Nanobody design against a hydrogenase maturation protease

The target was the hydrogenase maturation protease from Gemmatimonadota bacterium.

Target sequence: MPPTDRDVLVLGVGNADHGDEGIGCGVVRRLAVQEIPGVVTRCQGRDETNLVELWEGYEVVYLIDAMRAGSAPGTILRFDGHTALIPEGFGMESAHTFHLRRAIELSRALGSLPDQLTLFGVEVAQRAAGGGLSHPVESAADRLAQRIAAEIKRHQAQATPAED

Starting nanobody, numbered sequentially along the chain: EVQLVESGGGVVQPGGSLRLSCAASGSVDSRAIMAWYRQAPGKQRELVALIHGTTRTASADSVKGRFTISRVNAKDTVYLQMNSLRPEDTALYYCYMYQYVSGRALEYWGQGTLVTVSS

All structures and outcomes here were computed, and no affinity was measured.

The first mutant combined I33V in CDR1 with G103H in CDR3, and predicted binding was reduced. In the starting design, which remained the baseline, Ile33 rested against target Leu106 and Gly103 shared a backbone hydrogen bond with target Glu48. The mutant could not be placed reliably, leaving it unclear whether the shorter valine or the bulkier histidine was responsible.

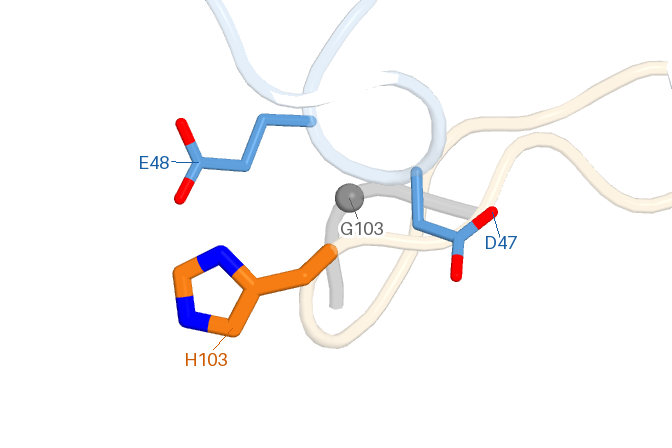
G103H beside target Asp47 and Glu48, with the old side chain in gray, the new one in orange and target residues in blue. Dashes in these pictures mark polar contacts in a single prediction; the text follows the consensus of the predictions, so the two can differ.

E107L, in CDR3, was predicted to diminish binding. Glu107 had formed a salt bridge with target Arg102, and with leucine there the model found no dependable binding mode. Leucine cannot pair with a positive charge, which probably explained the loss. Glu107 stayed.

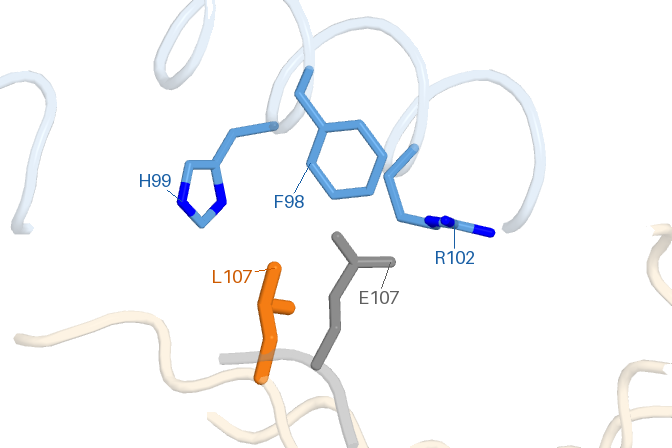
E107L near target Phe98, His99 and Arg102.

With Y98W in CDR3, the modelled interface improved. Tyr98 had packed against target Val52, Arg102 and Leu106. Trp98 kept those partners, reached target His99 and Ala103, and hydrogen bonded to target Asn50. The larger indole appeared to fill this mostly helical site more completely while offering a polar group to the neighboring loop. Elsewhere, binder Arg104 settled against target Asp47 and binder His52 eased away from target Leu110. This mutant became the baseline.

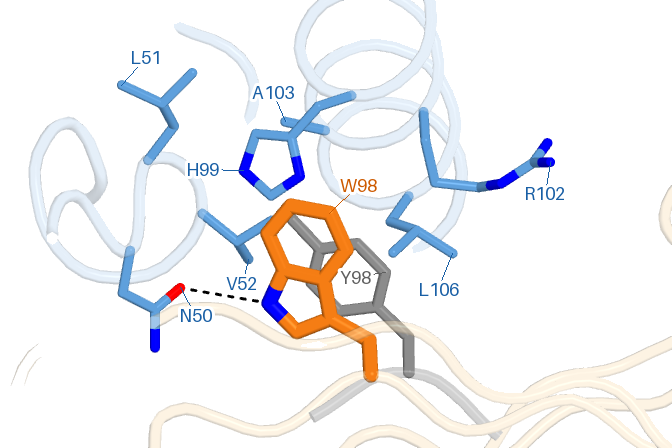
Y98W among target Asn50, Val52, His99, Arg102, Ala103 and Leu106.

R56N in CDR2, together with W98F, came out far behind in the prediction. Arg56 had made a salt bridge to target Glu56 and lain against target Leu110, whereas Asn56 only grazed the leucine. Phe98 retained target Arg102 and Leu106 but lost the tryptophan's other packing and its hydrogen bond. Renewed contacts from binder His52 and Arg104 did not compensate. Both changes thinned the interface, and neither was kept.

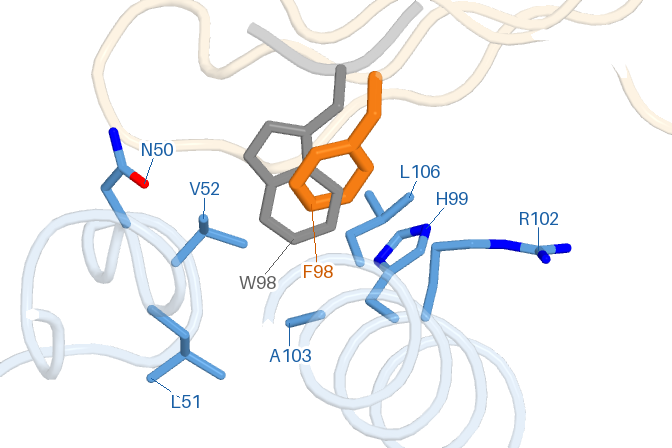
W98F among target Asn50, Val52, His99, Arg102, Ala103 and Leu106.

Pairing L50R in CDR2 with G103Q was predicted to destabilize the complex severely. Binder Leu50 had covered target Ala109 and Leu110, and Gly103 had bonded to the backbone of target Glu48. No trustworthy arrangement emerged for the mutant. Pressing a charge onto a nonpolar patch was a plausible cause, though the glutamine could have contributed. The baseline stood.

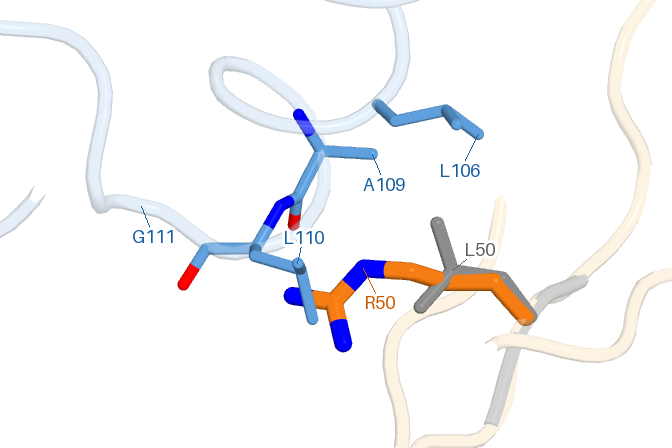
L50R laid onto the earlier design's pose, near target Leu106, Ala109 and Leu110.

H52R in CDR2 and Y100M in CDR3 were together predicted to boost binding. His52 had only brushed target Glu53 and Leu110, but the longer, positively charged Arg52 formed salt bridges with target Glu53 and Glu56. Met100 kept the tyrosine's packing against target Asn50 while giving up target Thr49 and a hydrogen bond to the backbone of target Glu48. Binder Ala105 also gained contact with target Asn50 and bonded through its backbone to target His99. Charge pairing with the acidic helix offered a reasonable explanation, although this mutant did not separate the changes. Both were carried forward.

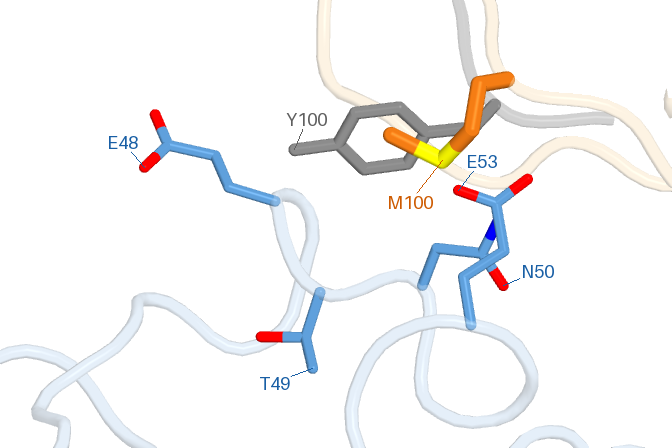
Y100M beside target Glu48, Thr49, Asn50 and Glu53.

After A105N in CDR3, the modelled interface deteriorated. The alanine's contacts with target Asn50 and His99 gave way to hydrogen bonds with the backbone of target Asp47 and Thr49. Meanwhile, binder Tyr96 lost its packing against target Leu106, and Trp98 lost its bond to target Asn50. The larger, polar residue seemed to gain its bonds at the expense of the rest of CDR3, and Ala105 was retained.

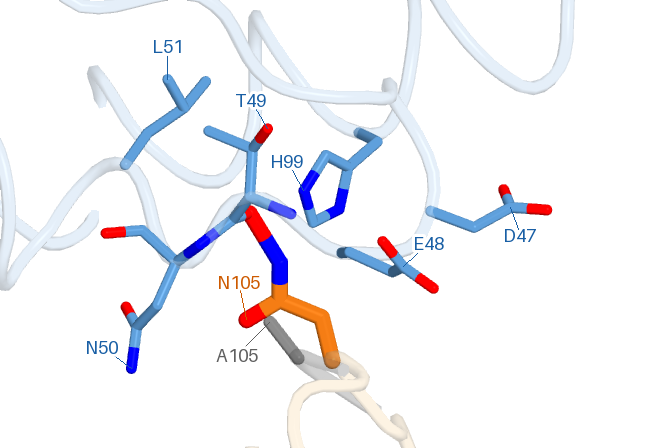
A105N with target Asp47, Thr49, Asn50 and His99.

The CDR1 changes R31Y and I33L sharply reduced predicted binding. Arg31 had paired with target Glu53, and Ile33 had sat against target Leu106 and Leu110. Tyrosine removed a charge and leucine moved a branch point, but the mutant's placement was too uncertain to show which mattered. Both were dropped.

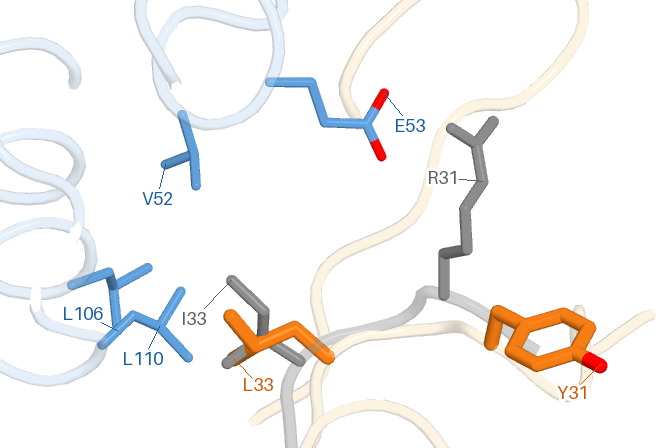
I33L and R31Y near target Val52, Glu53, Leu106 and Leu110.

A mutant carrying I33Y and R56N fell far behind the baseline in the prediction and was set aside. Ile33 had met target Leu106 and Leu110, while Arg56 had paired with target Glu56 and held target Leu110 by packing and a bond to its backbone. No convincing complex was modelled. A tyrosine ring may have crowded the leucines, but its effect could not be told apart from the loss of the arginine.

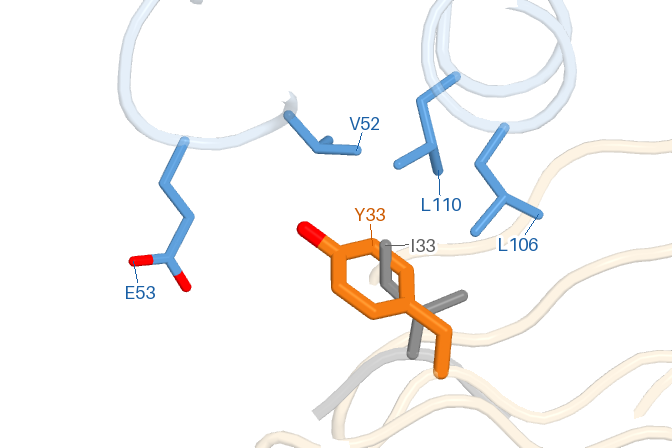
I33Y near target Val52, Glu53, Leu106 and Leu110.

Y96D and W98Y, both in CDR3, were predicted to diminish binding greatly. Tyr96 had lain against target Arg102 and Leu106, which were also part of the broad footprint of Trp98. The mutant had no well-defined pose. Tyrosine had already fared worse than tryptophan at position 98, and aspartate, though opposite in charge to target Arg102, presumably could not replace an aromatic surface. The baseline kept Tyr96 and Trp98.

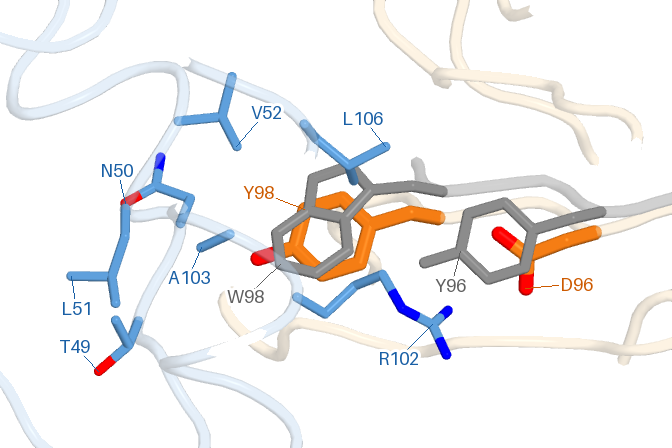
W98Y and Y96D with target Asn50, Val52, Arg102, Ala103 and Leu106.

L50W on its own made the modelled interface deteriorate badly. Binder Leu50 had nestled among target Leu106, Ala109 and Leu110, and the tryptophan version could not be positioned with confidence. Since tryptophan is also hydrophobic, the result suggested a limit on size or shape here. The change was discarded.

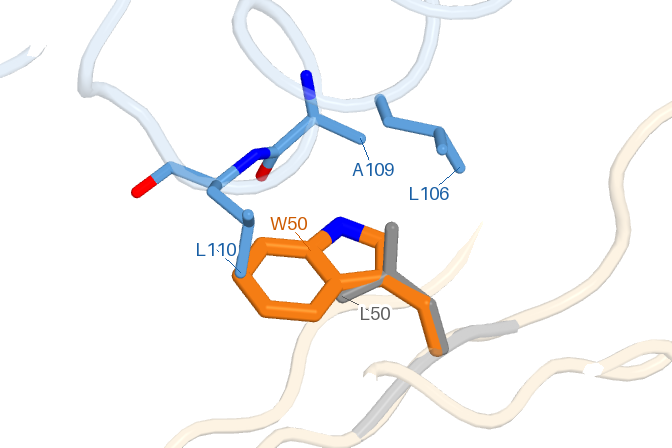
L50W laid onto the earlier design's pose, beside target Leu106, Ala109 and Leu110.

Y96W was predicted to destabilize the complex strongly. Tyr96 had packed against target Arg102 and Leu106, and no reliable contacts could be read for its replacement. The same substitution had helped at position 98, so position 96 probably had less room for a fused ring. Tyr96 remained.

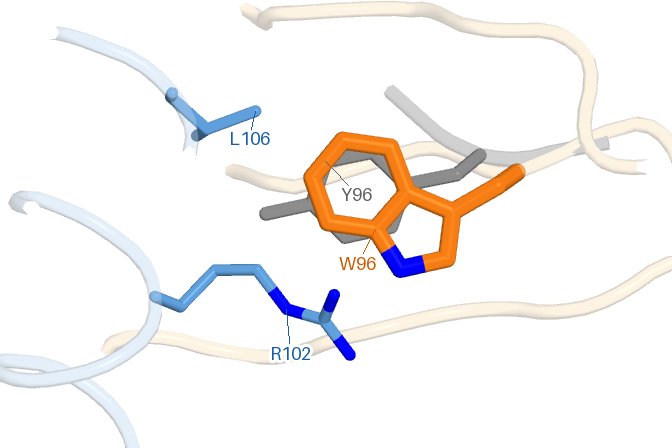
Y96W beside target Arg102 and Leu106.

With L50F, predicted binding was greatly reduced. The leucine's fit against target Leu106, Ala109 and Leu110 gave way to an uncertain pose. Every mutant with a larger residue at binder position 50 had now lost heavily, consistent with a tight space against the target helix. The leucine stayed in the baseline.

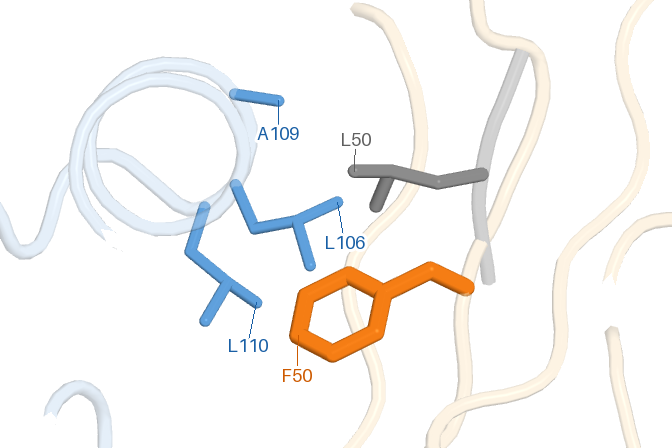
L50F beside target Leu106, Ala109 and Leu110.

T55D in CDR2, combined with the reversion M100Y, left predicted binding essentially unchanged. Neither threonine nor aspartate at position 55 engaged the target consistently. Tyr100 packed against target Asn50 as methionine had, and binder Ala105 lost its backbone bond to target His99. This tolerance at position 100 hinted that H52R had supplied most of the earlier joint gain. Neither change was adopted.

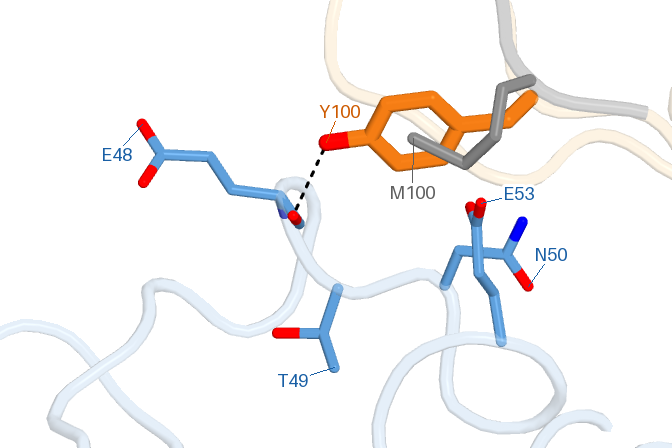
M100Y beside target Glu48, Thr49, Asn50 and Glu53.

R31K with R56S came out about level with the baseline in the prediction. Arg31 had formed a salt bridge with target Glu53, and Arg56 had engaged target Glu56 and Leu110, yet neither Lys31 nor Ser56 made a lasting contact. The contacts did not explain why this cost so little, though binder Arg52 may have covered the same glutamates. Both arginines were kept.

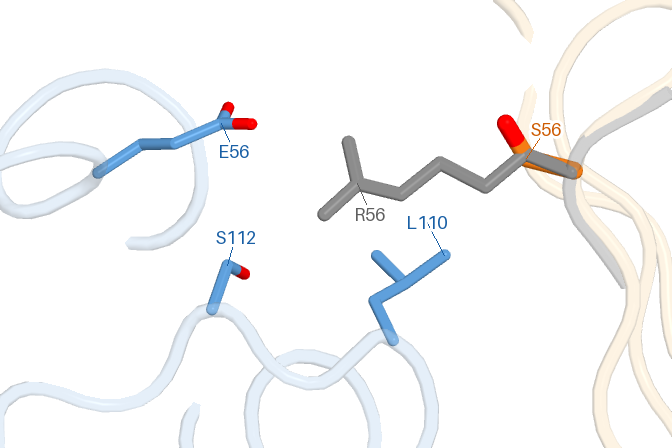
R56S near target Glu56, Leu110 and Ser112.

E107L, repeated on the current baseline, was predicted to diminish binding steeply. Glu107 had by now added packing against target His99 and Arg102 to its salt bridge with that arginine, and the leucine mutant again lacked a credible pose. The gains elsewhere had apparently not made this charge pair dispensable, and the glutamate was retained.

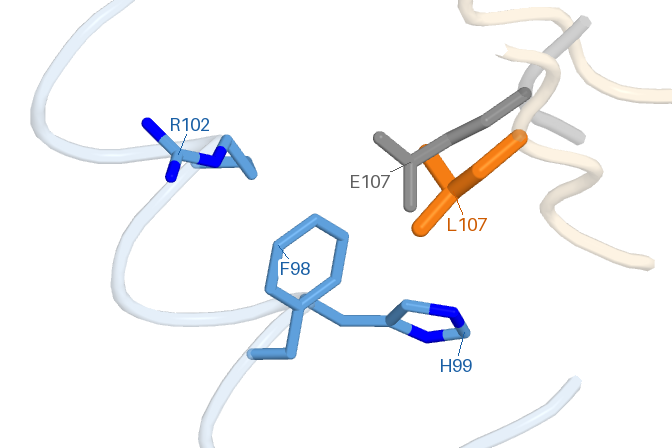
E107L with target Phe98, His99 and Arg102.

When Y96D was combined with G103H, the modelled interface deteriorated severely. Tyr96 had covered target Arg102 and Leu106, whereas Gly103 only skimmed the target loop from Asp47 to Thr49. The mutant's binding mode was unresolved. Loss of the tyrosine fitted the other results at position 96, but histidine had also appeared in an earlier losing pair, so the cause stayed ambiguous. The baseline held.

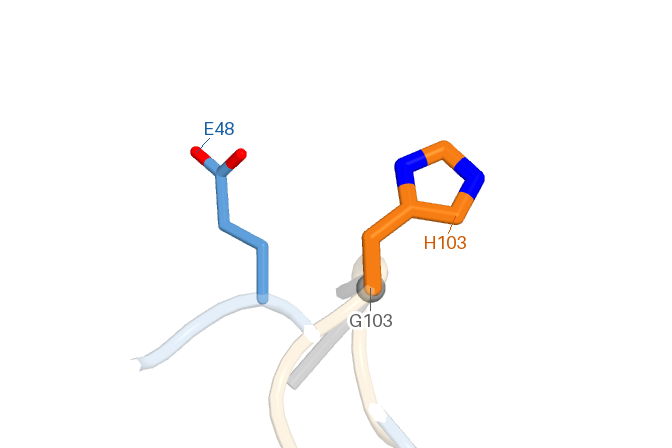
G103H laid onto the earlier design's pose, beside target Glu48.

V28I in CDR1, together with G103N, was predicted to stabilize the complex. Position 28 had no persistent contact with the target before or after. Where Gly103 had only approached the target loop, Asn103 formed a hydrogen bond from its backbone to that of target Asn50. Asparagine may therefore have favored a suitable CDR3 conformation, although an indirect effect of Ile28 could not be excluded. Both changes entered the baseline.

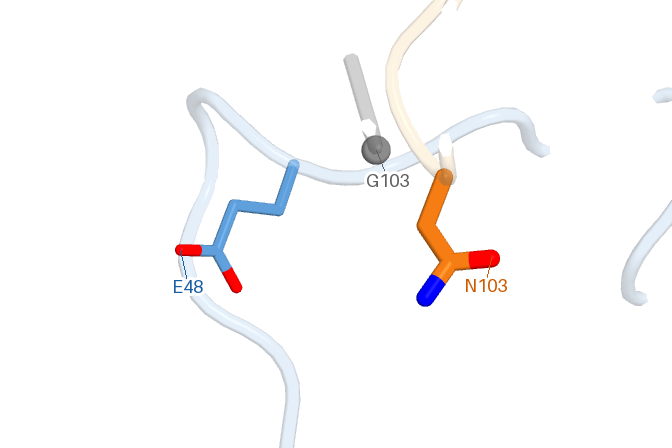
G103N beside target Glu48.

That mutant was the best design overall, carrying V28I, H52R, Y98W, Y100M and G103N. Its predicted binding was far better than that of the starting nanobody, and its interface was modelled with confidence.

Final sequence: EVQLVESGGGVVQPGGSLRLSCAASGSIDSRAIMAWYRQAPGKQRELVALIRGTTRTASADSVKGRFTISRVNAKDTVYLQMNSLRPEDTALYYCYMWQMVSNRALEYWGQGTLVTVSS

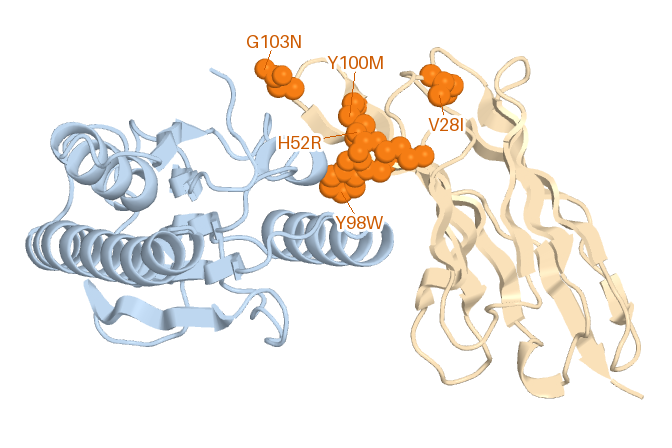
The whole final complex, with the target in pale blue, the binder in pale orange and side chains that differ from the start as orange spheres.

The predictions favored a binder that fitted closely along the target helix from His99 to Leu110. Tryptophan at binder position 98 was the only gain shown by a single change, combining broad packing with a hydrogen bond to target Asn50. Beside it, the models preferred tyrosine at 96 against target Arg102 and Leu106, and a negatively charged glutamate at 107 to pair with that arginine. Compact aliphatic side chains, binder Leu50 and probably Ile33, suited the nonpolar patch of target Leu106, Ala109 and Leu110. Framework Tyr37 hydrogen bonded to target Arg102 and Glu105, but was never varied.

Around this core, the predictions favored arginine at binder position 52 facing target Glu56, a small alanine at 105, and asparagine at 103 along the target's Asp47 to Asn50 loop, with the evidence for 52 and 103 coming from paired changes. Position 100 accepted methionine or tyrosine, and the arginines at 31 and 56 could give way together to lysine and serine with Arg52 present. The changes to avoid, according to the models, were enlarging binder Leu50, replacing Tyr96, shrinking Trp98, placing asparagine at 105 and removing the charge of Glu107.